Scientist: The target is DNA-directed RNA polymerase subunit Rpo4 from the TACK group.

Target sequence: MKILKLKEVTLPTVKELLEERQQRAPLEPYQSSALHHASRFAKLPPDKAESLVKELVESFKMSRATAIQIANTMPSSIPELRTILARETKVFLTEDLEKMLNIIASYST

Starting minibinder: NNKLKIERGYVILLKFDPDTGLPTKAFIIEVELINELDEKGNLTPKAIKKLKRLLRKRGVDVSDPQLIVFIPN

Folding the sequences together gives this model.
């Protein structure tokens, strides 16, 4: 077994990938289970989720892994957001957190 | 057509929050497999164990709760 590439992705991306495959052939039971889980939790369309990730990385210089975690969970409060950001080496001001929440909320609609 | 079946595809790894049961992280892992699928096209238990070892070396958390699924190309 060789690992050729490893990539963290958004849950909407997993949903889209499995839906595209389902159009070509029936999914195996484990594949259907993965689609079911991704579908229940995917809170944004895949294009919007990726746009949110790019905006957060660009505007706040956070890691892509952290921005993906934000796009997957869509936090609605400063405590939730601080929990996700705890792994970042940067210190974010409360003003930055409020800006992040406004951006996140703008993608929910 | 022989004893060495090389399969290319990707593995989806879904991580779950143990408190809520909801998915929290997802990885796509492009792989090349050599006789590492069962008759149903699923990763064998031995293949999963090897995959987890390789992912741990790359800094990926492979502890349960999680779901590991192979998708052939």
């Amino acid at each position: 077994m060789k690992i050729l590439k490893l990539k963290e992705v958004t849950l909407p991306t997993v949903k889209e990938l499995l839906e595209e495959r389902q159009q070509r052939a029936p999914l195996e039971p484990y594949q259907s289970s993965a689609l079911h889980h991704a579908s229940r939790f995917a809170k944004l369309p895949p294009d919007k989720a990726e746009s949110l990730v790019k905006e957060l990385v660009e505007s706040f210089k956070m890691s892509r892994a952290t921005a993906i975690q934000i796009a997957n969970t869509m936090p609605s409060s400063i405590p939730e957001l601080r929990t996700i950001l705890a792994r970042e080496t940067k210190v974010f001001l409360t003003e930055d957190l409020e800006k992040m929440l406004n951006i996140i909320a703008s993608y929910s609609t | 057509n022989n004893k060495l079946k090389i399969e290319r595809g990707y593995v989806i790894l879904l991580k779950f929050d143990p408190d809520t049961g909801l998915p929290t992280k997802a990885f796509i892992i492009e792989v090349e497999l050599i006789n590492e699928l069962d008759e149903k096209g699923n990763l064998t238990p031995k293949a999963i164990k090897k995959l987890k070892r390789l992912l741990r070396k790359r800094g990926v958390d492979v502890s349960d709760p999680q779901l590991i699924v192979f998708i052939p190309n």

All structures and binding effects here are computed, not measured.

The first candidate puts aspartate in place of the binder's Glu32 and arginine in place of Glu36. What happens?

Colleague: Glu32 pairs backbones with target Lys2, while Glu36 touches target Met1 and hydrogen-bonds to its backbone. Computed binding holds steady, so the start remains the running best. Asp32 adds contact with target Leu4 and Arg36 loses the hydrogen bond, perhaps an even trade.

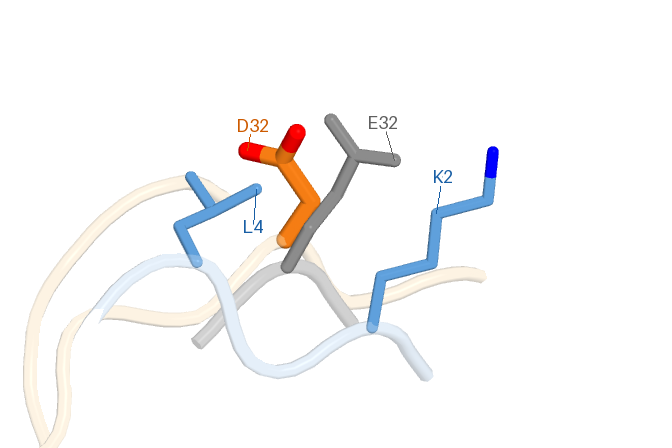
Aspartate in place of Glu32 near target Lys2 and Leu4, with the old side chain gray, the new orange and target residues blue. The close-ups each come from a single predicted structure, whose polar contacts are dashed; the text counts only contacts that most of the models share.

Scientist: What about glutamine in place of Leu54 and phenylalanine in place of Arg58?

Colleague: In the binder's helix, Leu54 touches target Met1 and Ile3, and Arg58 touches target Ile3 and Leu6. Computed binding hardly moves, and neither change stays. Gln54 hydrogen-bonds to Met1's backbone and Phe58 keeps arginine's partners, so the patch apparently remains covered.

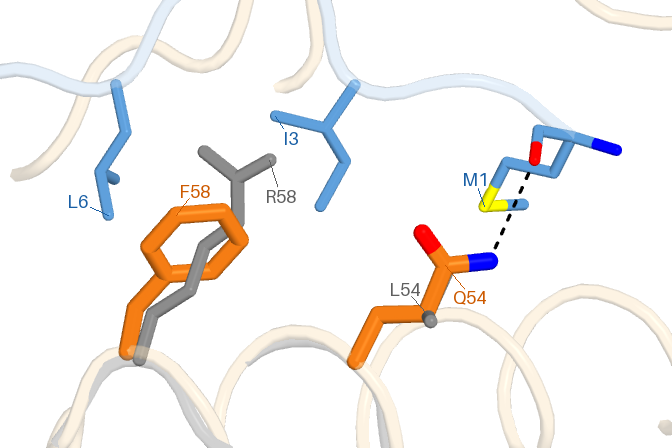
Glutamine and phenylalanine in place of Leu54 and Arg58, near target Met1, Ile3 and Leu6.

Scientist: And histidine in place of Phe27, with tyrosine in place of Ile29?

Colleague: On the binder's second strand, Phe27 lies against target Leu6 and Glu8, and Ile29 against target Ile3 and Leu6. Computed binding goes down. Tyr29 keeps both partners, but His27 and binder Arg58 lose Leu6, probably leaving that hydrophobic side chain less buried.

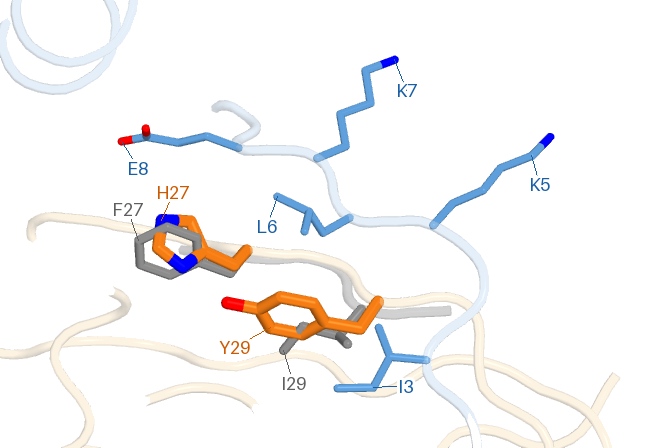
Histidine and tyrosine in place of Phe27 and Ile29, near target Ile3, Leu6 and Glu8.

Scientist: How does alanine in place of Val60 fare?

Colleague: This loop valine rests on target Leu6. Computed binding goes up, making this the running best. Alanine scarcely reaches Leu6, so the contacts don't explain the gain.

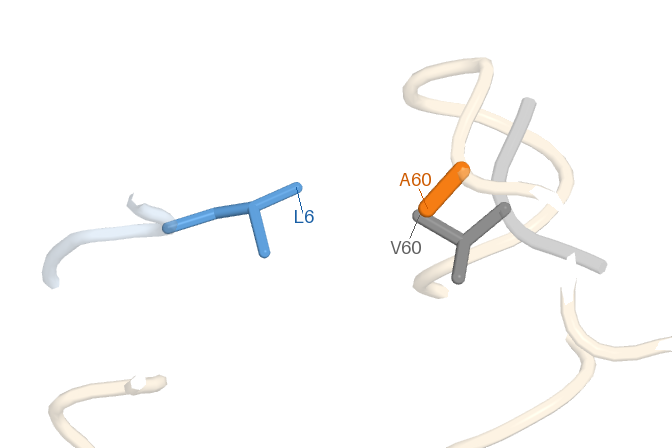
Alanine in place of Val60, near target Leu6.

Scientist: What about leucine in place of Phe16 and lysine in place of Ala47?

Colleague: Phe16, on the first strand, meets target His37, while Ala47, in the helix, grazes target Met1. Computed binding goes down. Leu16 hardly reaches His37, and Lys47 stays marginal. Lost aromatic packing is a plausible cause, though neither change is isolated.

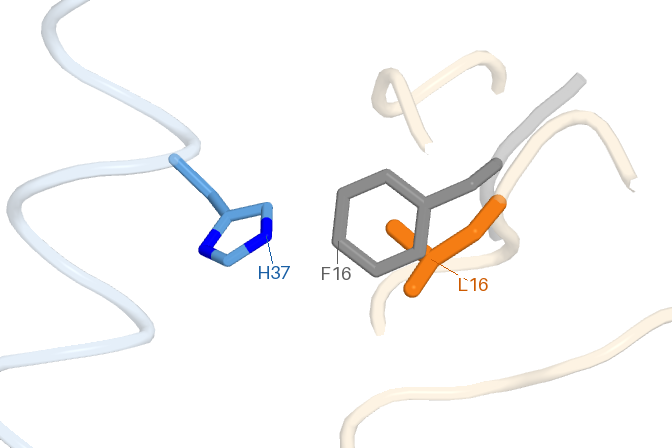
Leucine in place of Phe16, near target His37.

Scientist: And valine in place of Ile29?

Colleague: Ile29 touches target Ile3 and Leu6. Computed binding is about level, so isoleucine stays. Valine keeps only Ile3, suggesting that its reach to Leu6 is dispensable.

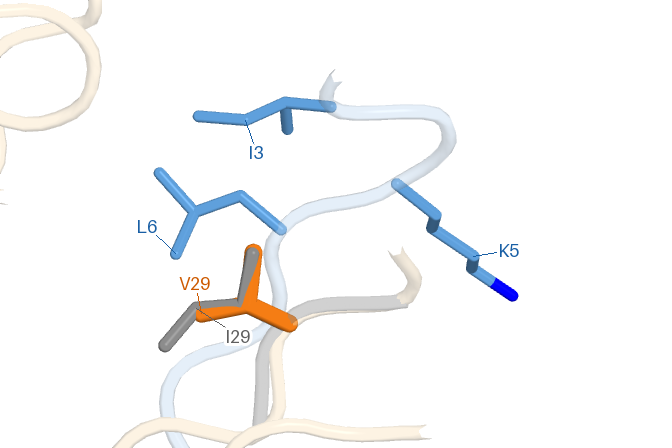
Valine in place of Ile29, near target Ile3, Lys5 and Leu6.

Scientist: What comes of valine in place of Ile28 and glycine in place of Asp64?

Colleague: Ile28 pairs backbones with target Lys7 and touches target Val9, while loop residue Asp64 has no lasting target contact. Computed binding goes up, and both changes join the running best. Val28 keeps the same contacts and Gly64 adds none, leaving the gain unexplained.

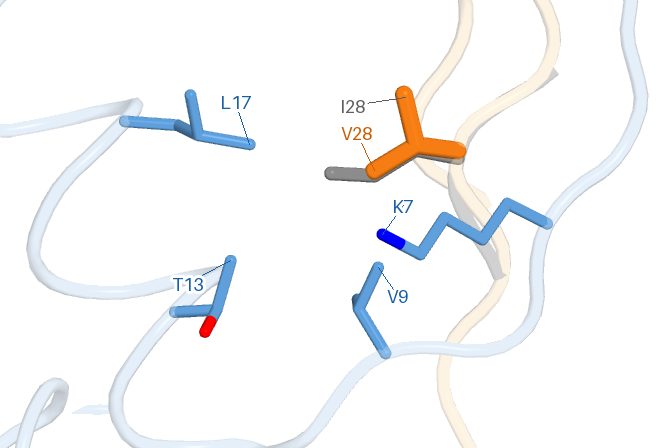
Valine in place of Ile28, near target Lys7 and Val9.

Scientist: On that background, what does valine in place of Ile29 do?

Colleague: Ile29 now touches only target Ile3. Again computed binding barely shifts, and isoleucine stays. Valine preserves the contact, so either branched side chain seems adequate.

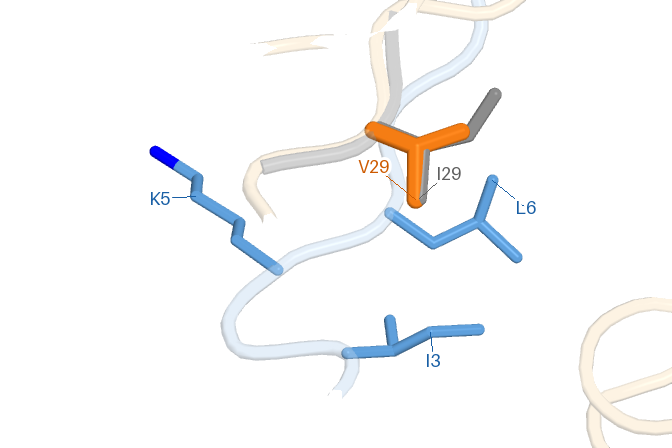
Valine in place of Ile29, beside target Ile3, Lys5 and Leu6.

Scientist: And tryptophan in place of Val31?

Colleague: Val31, on the second strand, only brushes target Lys2 and Leu4. Computed binding goes down sharply. Tryptophan reaches target Met1 and Ile3, but binder Leu33 loses Met1 and binder Leu51 loses both. The bulky ring probably disrupts packing that already fits.

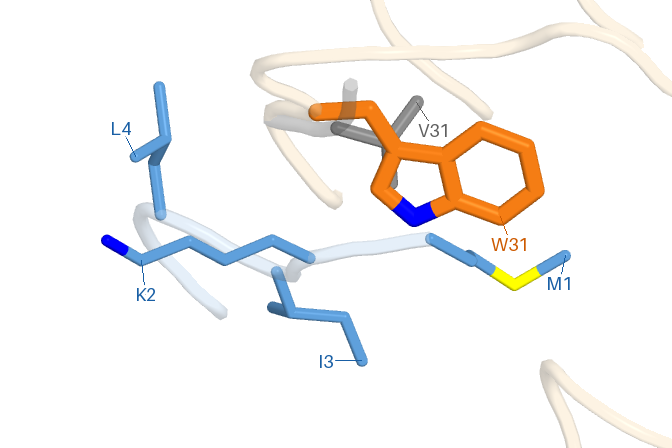
Tryptophan in place of Val31, near target Met1, Lys2, Ile3 and Leu4.

Scientist: How about arginine in place of Leu33?

Colleague: Leu33, further along that strand, lies against target Met1. Computed binding is essentially unchanged, so leucine stays. Arg33 forms a backbone hydrogen bond with Met1, perhaps offsetting the Met1 contacts that binder Glu36 and Leu54 lose.

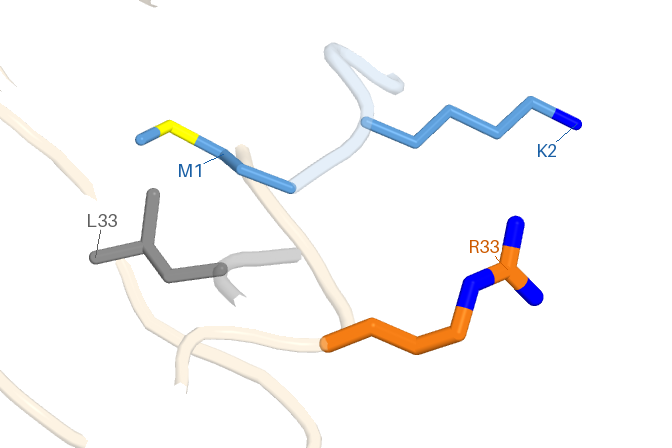
Arginine in place of Leu33, near target Met1 and Lys2.

Scientist: What about arginine in place of Ala26 and aspartate in place of Ile29?

Colleague: Ala26 pairs backbones with target Val9, and Ile29 touches target Ile3. Computed binding goes down a long way. Arg26 adds packing against target Val9, Thr10 and Leu11, while Asp29 trades Ile3 for target Leu6. A charge in that hydrophobic patch is probably costly, though arginine's bulk may contribute.

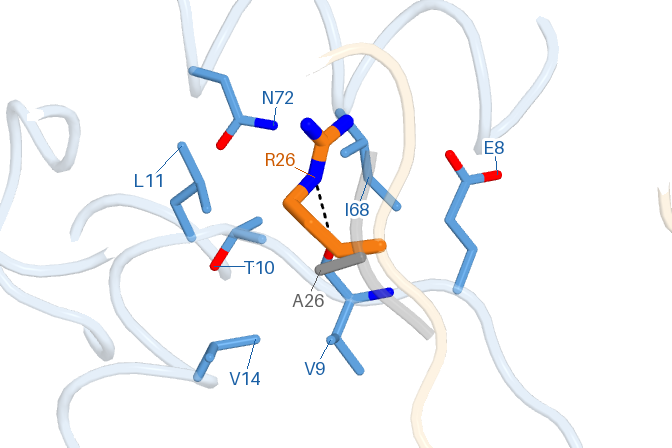
Arginine in place of Ala26, near target Val9, Thr10 and Leu11.

Scientist: And leucine in place of Phe27, with lysine in place of Glu32?

Colleague: Phe27 covers target Leu6 and Glu8, and Glu32 pairs with target Lys2. This leaves computed binding about where it was, and neither is kept. Those contacts all survive, likely because leucine is still hydrophobic and position 32 bonds through its backbone.

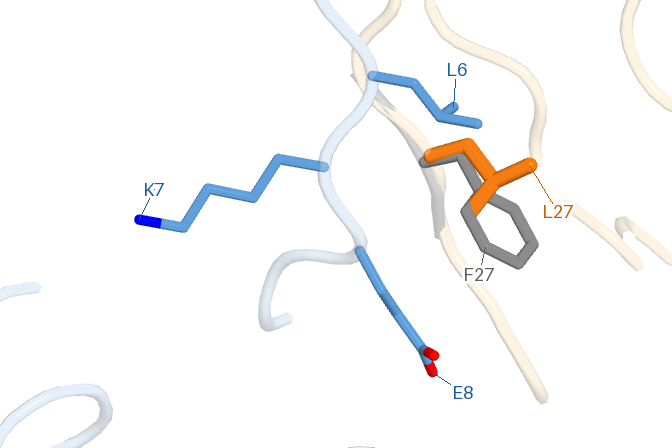
Leucine in place of Phe27, near target Leu6 and Glu8.

Scientist: What follows from isoleucine in place of Pro23 and tyrosine in place of Glu36?

Colleague: Both sit in loops, Pro23 against target Leu11 and Phe41, and Glu36 against target Met1. Computed binding goes down. Ile23 adds target His37, but Tyr36 loses the hydrogen bond to Met1. That loss, or giving up proline's rigidity, may be responsible.

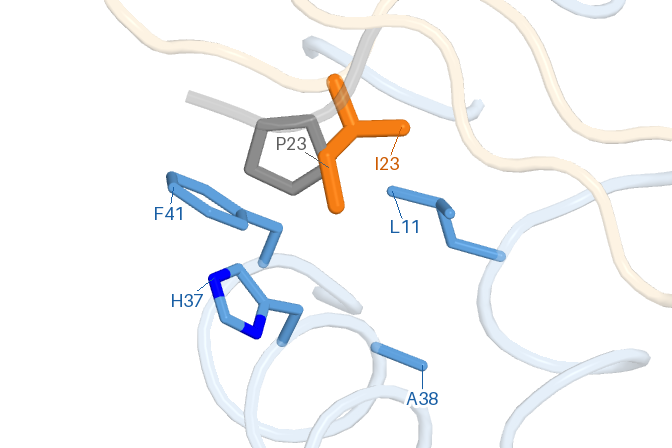
Isoleucine in place of Pro23, near target Leu11, His37 and Phe41.

Scientist: How about isoleucine in place of Val28 and arginine in place of Pro72?

Colleague: Val28 contacts target Lys7 and Val9, while Pro72, on the third strand, rests on target Arg21. Here computed binding goes down. Ile28 adds target Leu17, but Arg72 hardly meets Arg21, possibly through charge repulsion. Restoring isoleucine could also undo part of the earlier gain.

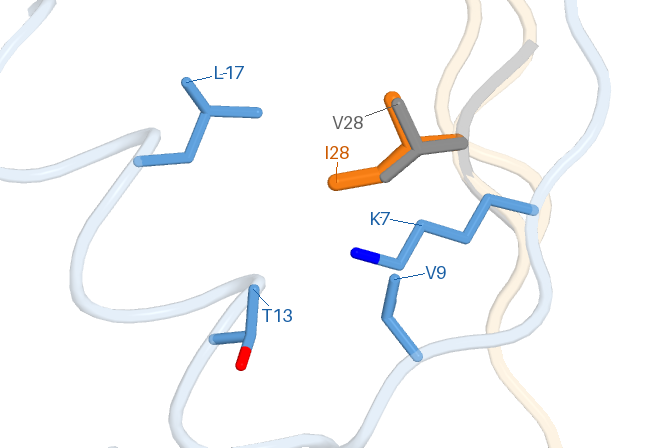
Isoleucine in place of Val28, near target Lys7, Val9 and Leu17.

Scientist: And threonine in place of Ile12, with tyrosine in place of Leu33?

Colleague: Ile12, on the first strand, nestles against Val14 and Leu18 of a target helix, and Leu33 against target Met1. Computed binding goes down steeply. Thr12 loses Leu18, and Tyr33 only grazes Met1. A smaller, polar residue probably suits that hydrophobic helix face poorly, but either change could matter.

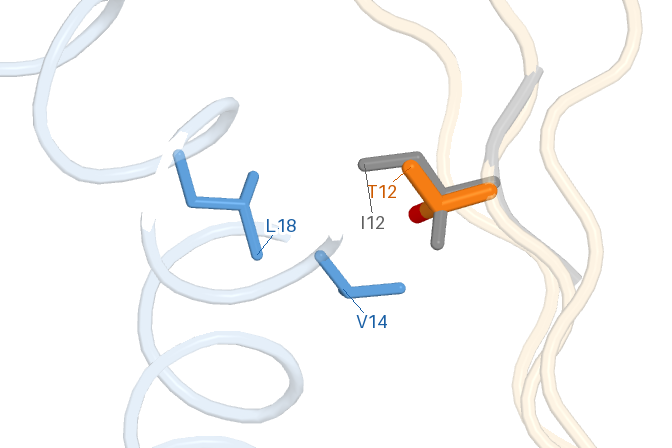
Threonine in place of Ile12, near target Val14 and Leu18.

Scientist: What does valine in place of Arg58 do?

Colleague: Arg58 touches target Ile3 and Leu6, and now hydrogen-bonds to Ile3's backbone. Computed binding stays roughly even, and arginine remains. Valine merely brushes Leu6, but binder Ile29 picks up that contact, possibly compensating.

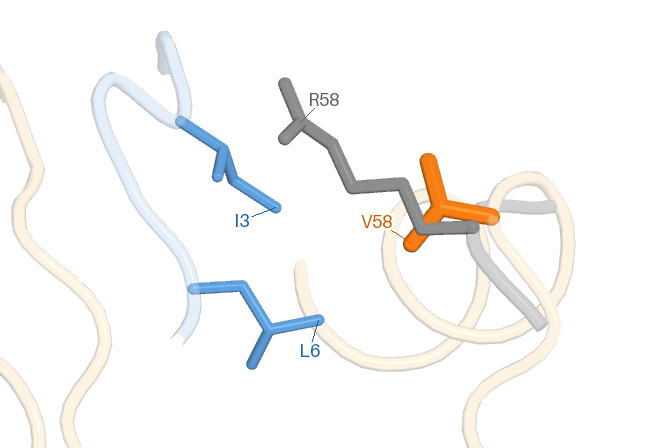
Valine in place of Arg58, near target Ile3 and Leu6.

Scientist: What about lysine in place of Tyr10 and isoleucine in place of Leu22?

Colleague: Tyr10, on the first strand, touches target Leu17, and loop residue Leu22 touches target Phe41. Computed binding goes up, and this candidate becomes the running best. Lys10 has no lasting contact and Ile22 keeps Phe41, while binder Ile12 gains Leu17 and binder Ile71 gains target Leu18. The sheet may settle better against that helix, though neither change can take sole credit.

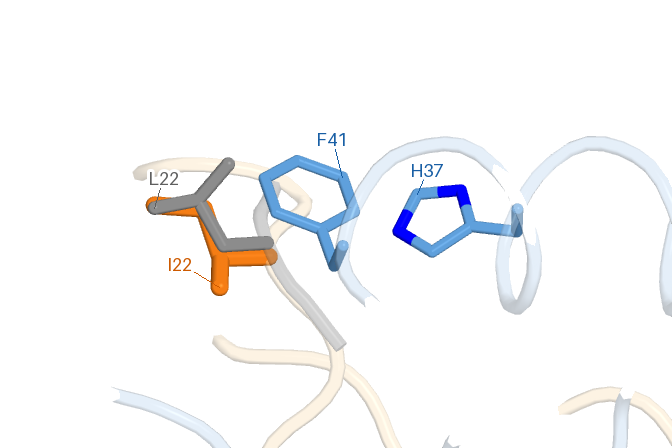
Isoleucine in place of Leu22, near target His37 and Phe41.

Scientist: And tyrosine in place of Leu14, with phenylalanine in place of Ile22?

Colleague: Leu14, on the first strand, skims target Leu11, Ala34 and His37, and Ile22 meets target Phe41. With this pair, computed binding goes down. Tyr14 presses against target Leu11, Val14 and Ala34, and Phe22 keeps Phe41. However, the binder's third strand loses contacts with target Leu18 and Tyr30 and a hydrogen bond to target Gln31, suggesting that the added bulk displaces it.

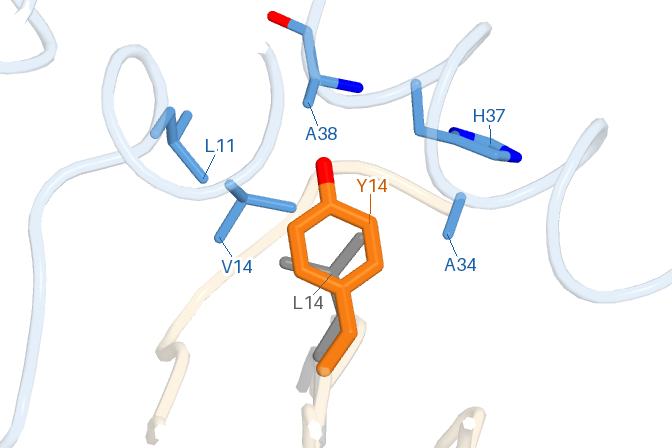
Tyrosine in place of Leu14, near target Leu11, Val14 and Ala34.

Scientist: Which candidate is best overall?

Colleague: The one carrying Lys10, Ile22, Val28, Ala60 and Gly64. Its computed binding is far above the start's, and its interface is predicted with confidence.

Its sequence: NNKLKIERGKVILLKFDPDTGIPTKAFVIEVELINELDEKGNLTPKAIKKLKRLLRKRGADVSGPQLIVFIPN

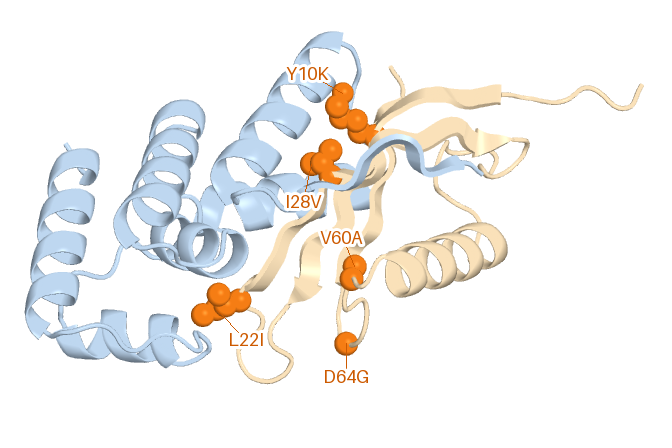
The whole final complex, with the target pale blue, the binder pale orange and side chains that differ from the start as orange spheres.

Scientist: So what does this target want from a binder?

Colleague: The predictions favor a strand whose positions 26, 28, 30 and 32 pair backbones with the target between Lys2 and Val9, with either charge tolerated at 32. Hydrophobic side chains at binder positions 27 and 29, together with the helix leucines 51, 54 and 55, cover target Met1, Ile3 and Leu6. Positions 33 and 58 each tolerate a quite different residue.

Against the target's helices, they favor a branched hydrophobic residue at binder position 12, an aromatic ring at 16 for target His37, and isoleucine at 22 and proline at 23 for target Phe41. Binder Ile71 and Pro72 cover target Arg21.

They disfavor a bulky ring at 31. Less certainly, since these changes come in pairs, they also disfavor a charge at 29 or 72, a polar residue at 12 and larger rings at 14 and 22. Added contacts seem to help little when they displace packing that already fits.